The target is T cell receptor alpha variable 26-1.

Target sequence: MRLVARVTVFLTFGTIIDAKTTQPTSMDCAEGRAANLPCNHSTISGNEYVYWYRQIHSQGPQYIIHGLKNNETNEMASLIITEDRKSSTLILPHATLRDTAVYYCIVRV

Starting nanobody, numbered sequentially along the chain: QVQLQESGGGLVQAGGSLRLSCAASGNISSLGQMGWYRQAPGKEREFVAAITSDGITFYADSVKGRFTISRDNAKNTVYLQMNSLKPEDTAVYYCASETGDYWGQGTQVTVSS

A model of the two together, with the target as the first chain:
Amino acid sequence: MRLVARVTVFLTFGTIIDAKTTQPTSMDCAEGRAANLPCNHSTISGNEYVYWYRQIHSQGPQYIIHGLKNNETNEMASLIITEDRKSSTLILPHATLRDTAVYYCIVRV
Amino acid sequence: QVQLQESGGGLVQAGGSLRLSCAASGNISSLGQMGWYRQAPGKEREFVAAITSDGITFYADSVKGRFTISRDNAKNTVYLQMNSLKPEDTAVYYCASETGDYWGQGTQVTVSS
């Protein structure tokens, strides 16, 4: 007999000192579905980038992606930045339990 | 191959301060993000602080506002300034690289009441 488990991926949002961003406290998504992680940064300046890191429990932070104004995509995620640059979304295309982490959205030069 | 060596640990009274150093040597071209971890007797190793090559800093909630991580890239050294120390901060403190491939031997910090 094979067990087919369905799992919920819990994503927590972290804050960093002087990040100039706001995010919800947490969200969840079903495993195998896209996770859309929001970030607001209404005070972003023209020379500041949006960075995303995540941190798995007891481990150090892991870089995910960054962008200035264009949408970006890499092996881990896509980053969608609005035309006015006041908000962005990190898209994890197929969330798994390995994506359970604290996610950080950071604005800086 | 990279070698990491911690220093600056010791015995200190609660409320006191210590500054830990982590000097890197060897083939250091691969150093990027660096971090501090700690392990108390009978507990799992836990994250304390990290600093990226671009200077972004991360802290465990238990140390925010009390600890400050910094780096001197010219000296290949990472620092942890620990203020307002509590007995709960007693542990062996380890310096480590971004990937966890390189770890120091640790330095003991003991905070007495």

All structures and outcomes here come from computed predictions, not from measurements of binding.

## Histidine at 33

What does Q33H do in the nanobody's CDR1? It is predicted to diminish binding sharply. Gln33 rests against the target's Pro61 and hydrogen-bonds to its backbone, whereas the mutant has no reliable placement on the target. A shorter, stiffer histidine may be unable to reproduce that bond.

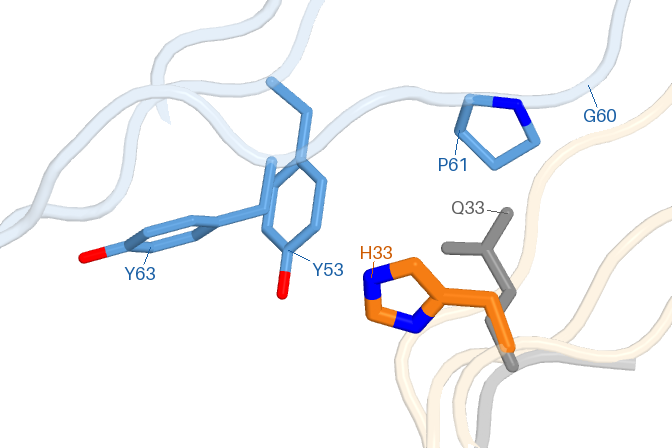
Q33H near the target's Gly60 and Pro61, with the old side chain gray, the new one orange and target residues blue. Dashes in these pictures mark polar contacts in a single prediction; some don't hold up in repeat predictions, and the text doesn't count them.

## Leucine at 58

Can leucine stand in for phenylalanine in CDR2? With F58L, predicted affinity is much lower. Phe58 lies against a largely hydrophobic patch of the target: Ile16, Tyr53, Pro61, Tyr104 and Ile106. Leucine is also hydrophobic but lacks the broad, flat ring, which may explain why the mutant's position becomes uncertain.

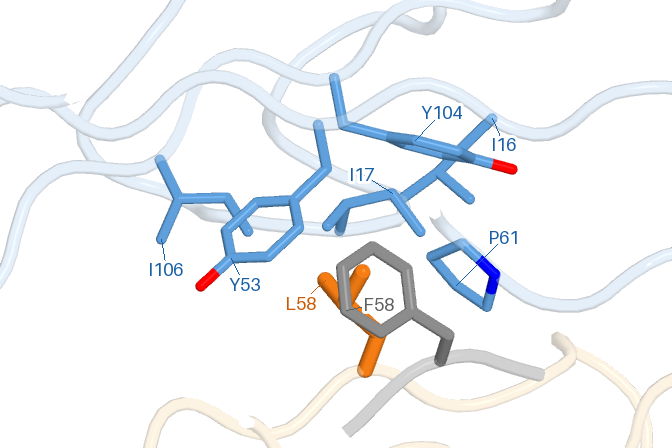
F58L among the target's Ile16, Tyr53, Pro61, Tyr104 and Ile106.

## Glutamate at 56

How does a negative charge fare in CDR2? I56E is predicted to diminish binding greatly. Ile56 packs against the target's Tyr53, Ile106 and Arg108. Glutamate could in principle pair with the arginine, but no dependable binding arrangement emerges, perhaps because the other neighbors need a nonpolar partner.

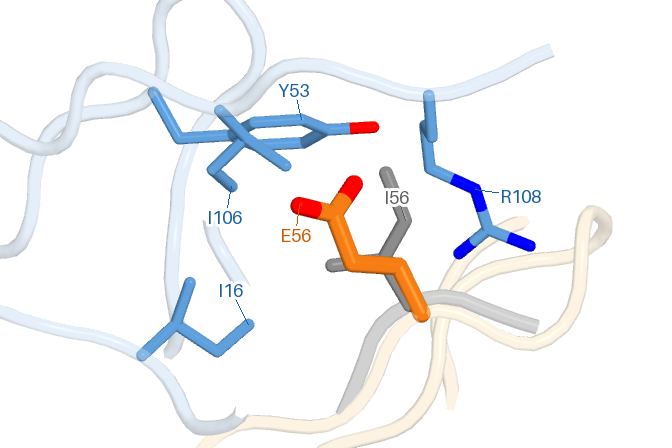
I56E overlaid on the earlier pose, near the target's Tyr53, Ile106 and Arg108.

## Glycine at 58

What if the binder's Phe58 loses its side chain? F58G gives far lower predicted affinity and no trustworthy complex. Glycine offers nothing to cover the target's hydrophobic patch, and it may also loosen the local backbone.

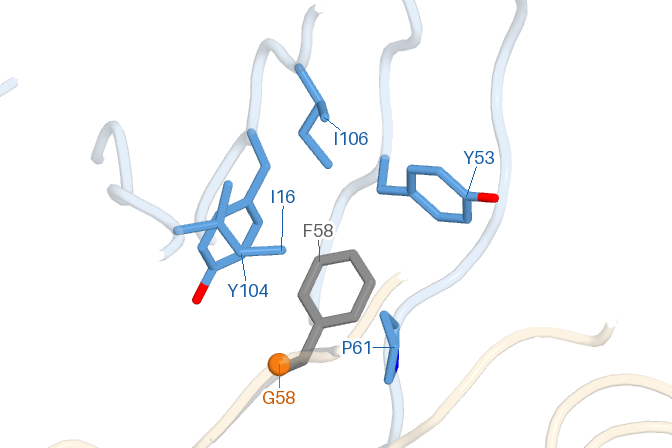
F58G overlaid on the earlier pose, facing the target's Tyr53, Tyr104 and Ile106.

## Serine at 58

How does a small polar residue do there? Predicted affinity falls steeply with F58S, and the binding mode is unresolved. A hydroxyl is probably a poor exchange for a ring nestled among the target's tyrosines and isoleucines.

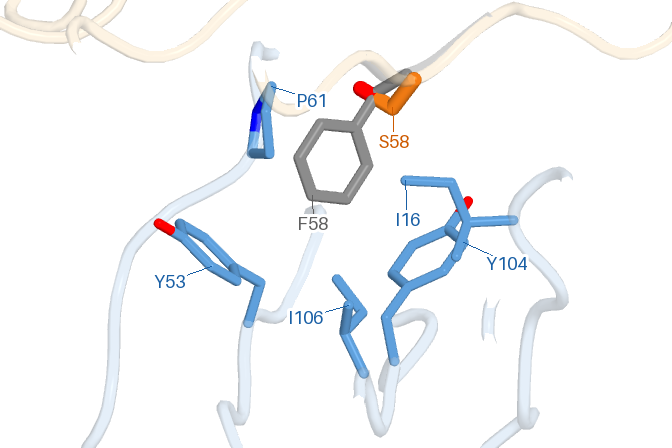
F58S overlaid on the earlier pose, facing the target's Ile16, Tyr53 and Tyr104.

## Asparagine at 55

What happens when a CDR2 glycine gains a side chain? G55N is predicted to boost binding, and this mutant becomes the best design so far. Gly55 only grazes the target's Arg108, and Asn55 makes no consistent target contact, so contacts do not explain the gain. Asparagine tolerates many of the backbone shapes glycine adopts and might steady the loop.

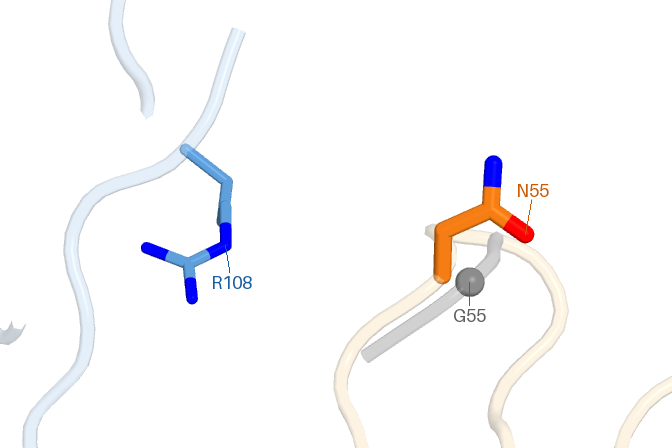
G55N beside the target's Arg108.

## Leucine at 57

With Asn55 in place, what does T57L do? Predicted affinity is higher, so the best design so far now carries both substitutions. Threonine and leucine alike merely brush the target's Ile16, but the binder's Asp54 gains a hydrogen bond to the target's Tyr53. The benefit may be indirect, through how CDR2 sits.

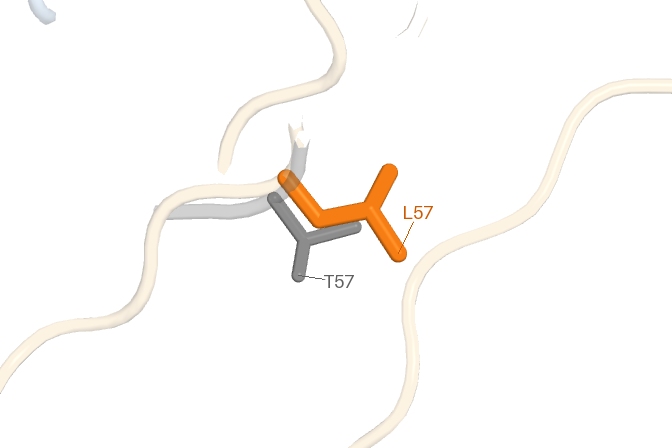
T57L, with no target residue close enough to be drawn.

## Leucine at 33

Can a nonpolar residue replace the binder's Gln33? Q33L is predicted to diminish binding severely, and the mutant has no convincing fit to the target. Leucine might pack against the target's Pro61, but its side chain cannot hydrogen-bond to the backbone. Together with histidine, this suggests that both glutamine's reach and its amide matter.

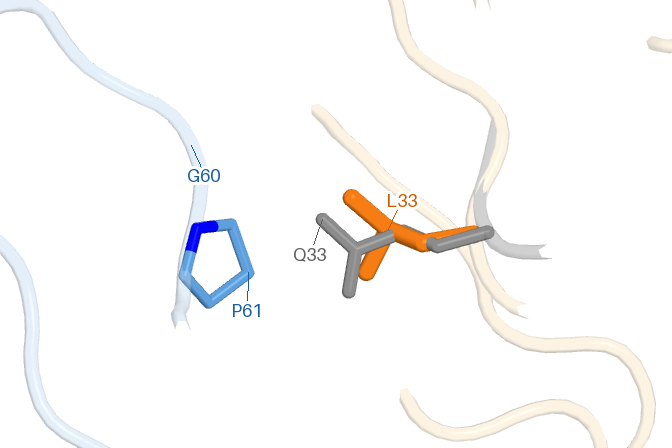
Q33L overlaid on the earlier pose, near the target's Gly60 and Pro61.

## Leucine at 58 in a new setting

How does F58L behave alongside Asn55 and Leu57? Predicted affinity is far lower than for the best design so far. This time the complex can be interpreted: Leu58 keeps the target's Tyr53, Pro61, Tyr104 and Ile106 but loses Ile16.

Other contacts change too. The binder's Phe47 loses its packing on the target's Gln59 and Gly60. The binder's Tyr37 and Tyr59 now pack on the target's Gly60 and Ile17, respectively, and its Glu44 hydrogen-bonds to the target's His57. These additions apparently cannot make up for the missing ring.

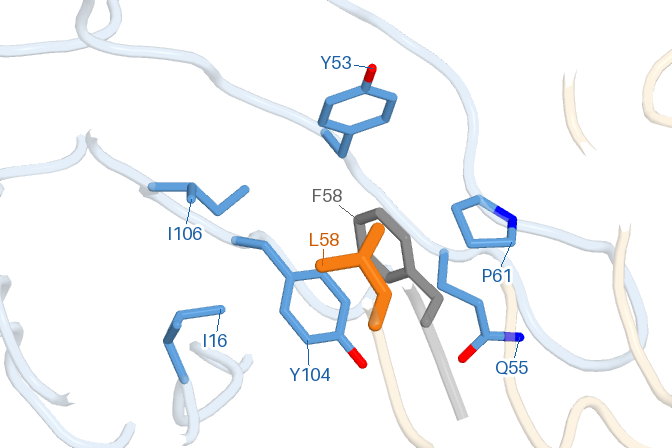
F58L among the target's Ile16, Tyr53, Pro61, Tyr104 and Ile106.

## Proline at 57

What does proline do at the interface's edge? L57P is predicted to diminish binding. Leu57 skims the target's Ile16, and Pro57 skims both Thr15 and Ile16, so contacts say little. Proline restricts the backbone and removes its amide hydrogen, which could disturb the neighboring Ile56 and Phe58 of the binder.

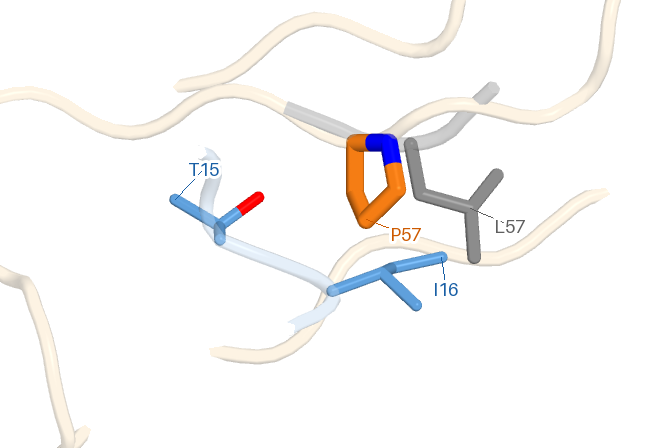
L57P near the target's Thr15 and Ile16.

## Serine at 56

Can position 56 be small and polar? I56S brings a large drop in predicted affinity and leaves the nanobody's placement in doubt. In the best design so far, Ile56 reaches the target's Tyr51 as well as Tyr53, Ile106 and Arg108. Serine probably has too little nonpolar surface to span them.

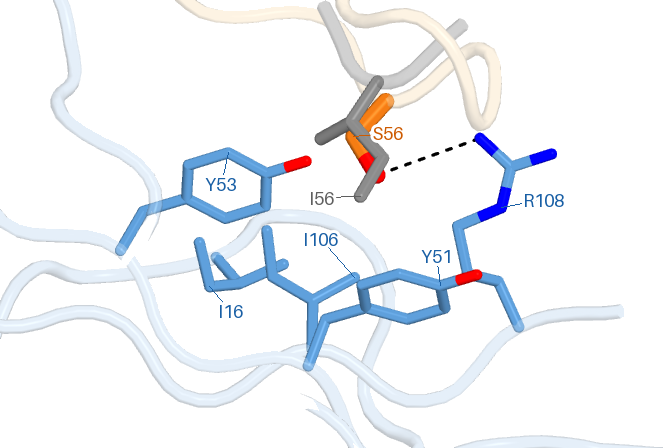
I56S facing the target's Tyr51, Tyr53, Ile106 and Arg108.

## Tryptophan at 52

How does a bulky ring fare at this CDR2 position? Predicted affinity is much lower with T52W. In the best design so far, Thr52 both packs on the target's Tyr53 and hydrogen-bonds to it. The mutant yields no credible complex, plausibly because tryptophan crowds the site and removes the hydroxyl.

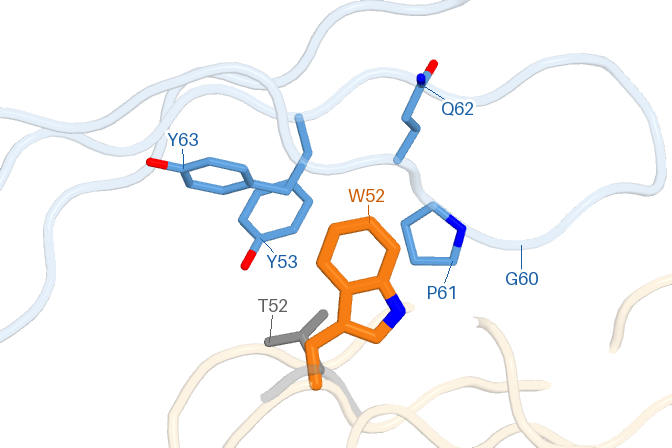
T52W overlaid on the earlier pose, near the target's Tyr53 and Pro61.

## Threonine at 56

What about a polar residue branched like isoleucine? I56T is predicted to diminish binding substantially. Thr56 still packs on the target's Ile106 and hydrogen-bonds to Arg108, but loses Tyr51 and Tyr53. The binder's Asp54 gains packing and a salt bridge with that arginine, while its Tyr37 loses a hydrogen bond to the target's Gly60 backbone. New polar bonds seem not to repay these losses.

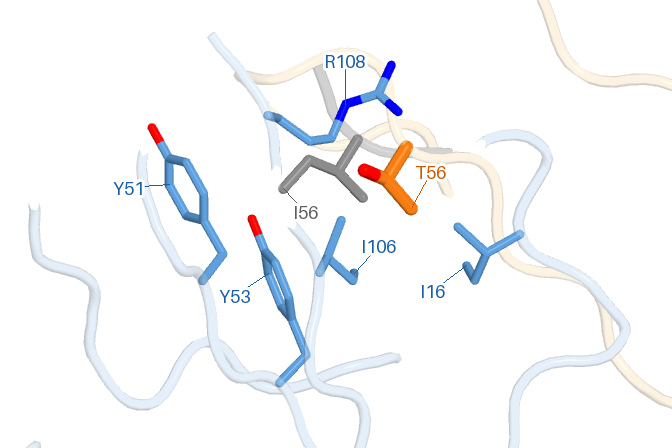
I56T among the target's Tyr51, Tyr53, Ile106 and Arg108.

## Isoleucine at 58

Does a differently shaped hydrophobic residue suit position 58? F58I leaves predicted affinity far lower, with no well-defined complex. As with leucine, hydrophobicity alone appears insufficient: the target's patch seems to favor the size and flatness of phenylalanine.

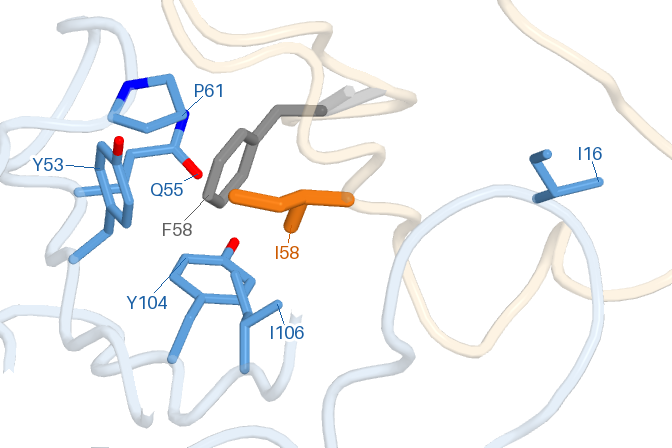
F58I among the target's Ile16, Tyr53, Pro61, Tyr104 and Ile106.

## Isoleucine at 52

What if the binder's Thr52 keeps its branching but loses its hydroxyl? T52I is predicted to diminish binding greatly. Ile52 still packs on the target's Tyr53, but the hydrogen bond disappears and the nanobody shifts. The binder's Asp54 loses its contacts with the target's Tyr51 and Tyr53, and its Tyr37 loses the bond to the target's Gly60. Threonine may help hold the whole interface in register.

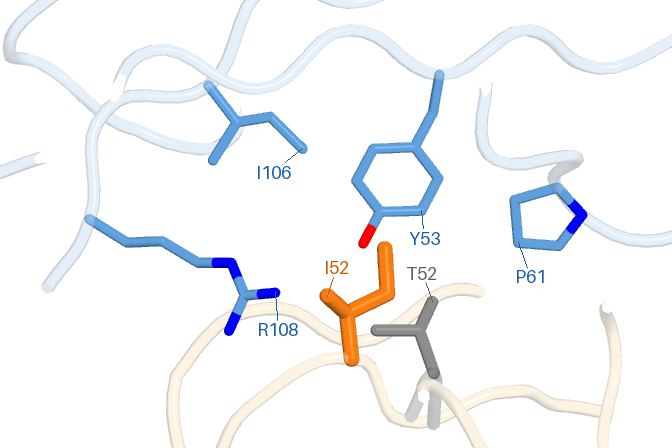
T52I near the target's Tyr53 and Pro61.

## Aspartate at 56

How does the shorter acidic residue fare? With I56D, predicted affinity is much lower and the binding mode is unclear. As with glutamate, a possible attraction to the target's Arg108 seems not to replace isoleucine's packing across Tyr51, Tyr53 and Ile106.

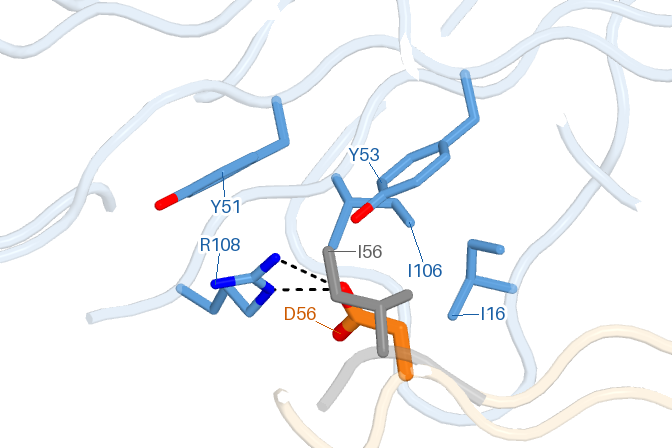
I56D facing the target's Tyr51, Tyr53, Ile106 and Arg108.

## Methionine at 52

Can a flexible side chain replace the binder's Thr52? T52M is predicted to diminish binding sharply. Met52 packs on the target's Tyr53 and reaches Pro61, but it makes no hydrogen bond, and the binder's Gln33 loses its own packing on that proline. Every replacement tried here is larger and lacks the hydroxyl, so either feature could be responsible.

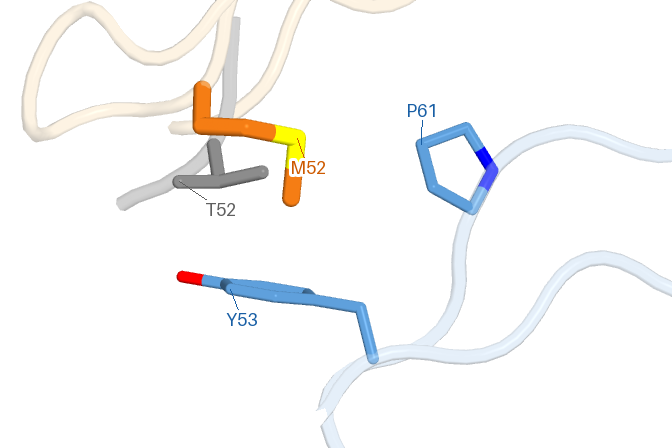
T52M beside the target's Tyr53 and Pro61.

## Glutamine at 58

What does a longer polar residue do in place of the binder's Phe58? Predicted affinity is far lower with F58Q, and the mutant finds no reliable seat on the target. An amide is probably ill suited to the largely nonpolar surface that the ring covers.

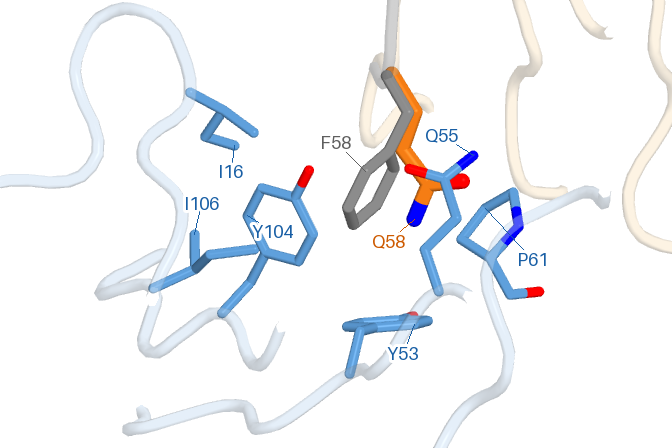
F58Q overlaid on the earlier pose, among the target's Ile16, Tyr53, Pro61 and Tyr104.

## What this target wants

The best design overall is G55N+T57L. Its predicted affinity is much higher than the starting nanobody's, though confidence in the modelled interface is only moderate.

Final sequence: QVQLQESGGGLVQAGGSLRLSCAASGNISSLGQMGWYRQAPGKEREFVAAITSDNILFYADSVKGRFTISRDNAKNTVYLQMNSLKPEDTAVYYCASETGDYWGQGTQVTVSS

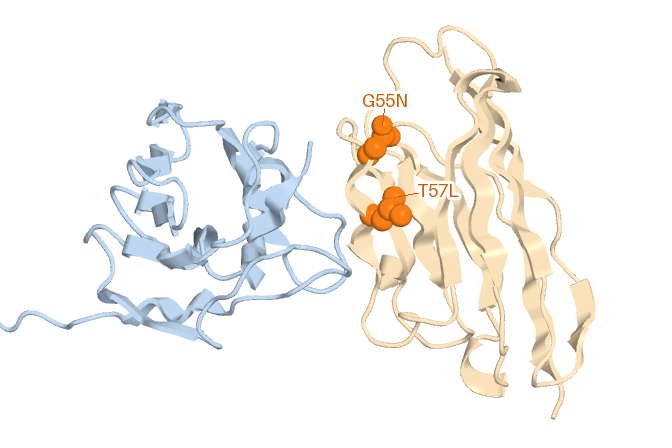
The final complex, with the target pale blue, the binder pale orange and the substituted side chains as orange spheres.

The predictions favor a binder that covers the target's strand residues Tyr51, Tyr53, Tyr104, Ile106 and Arg108 while holding the loop from Ser58 to Pro61. That calls for an aromatic ring at binder position 58, a branched hydrophobic residue at 56, and a small hydroxyl-bearing residue at 52 that bonds to the target's Tyr53. At 33, they favor glutamine, bonded to the target's Pro61 backbone.

The binder's Tyr37, Phe47 and Ala50 also contact that target loop, and its Asp54 meets the target's tyrosines, but none of these is tested by substitution.

The predicted gains come from Asn55 and Leu57, which have little direct contact and may help shape CDR2. The predictions argue against proline at 57, polar or acidic residues at 56, larger hydrophobic residues at 52, histidine or leucine at 33, and giving up the ring at 58.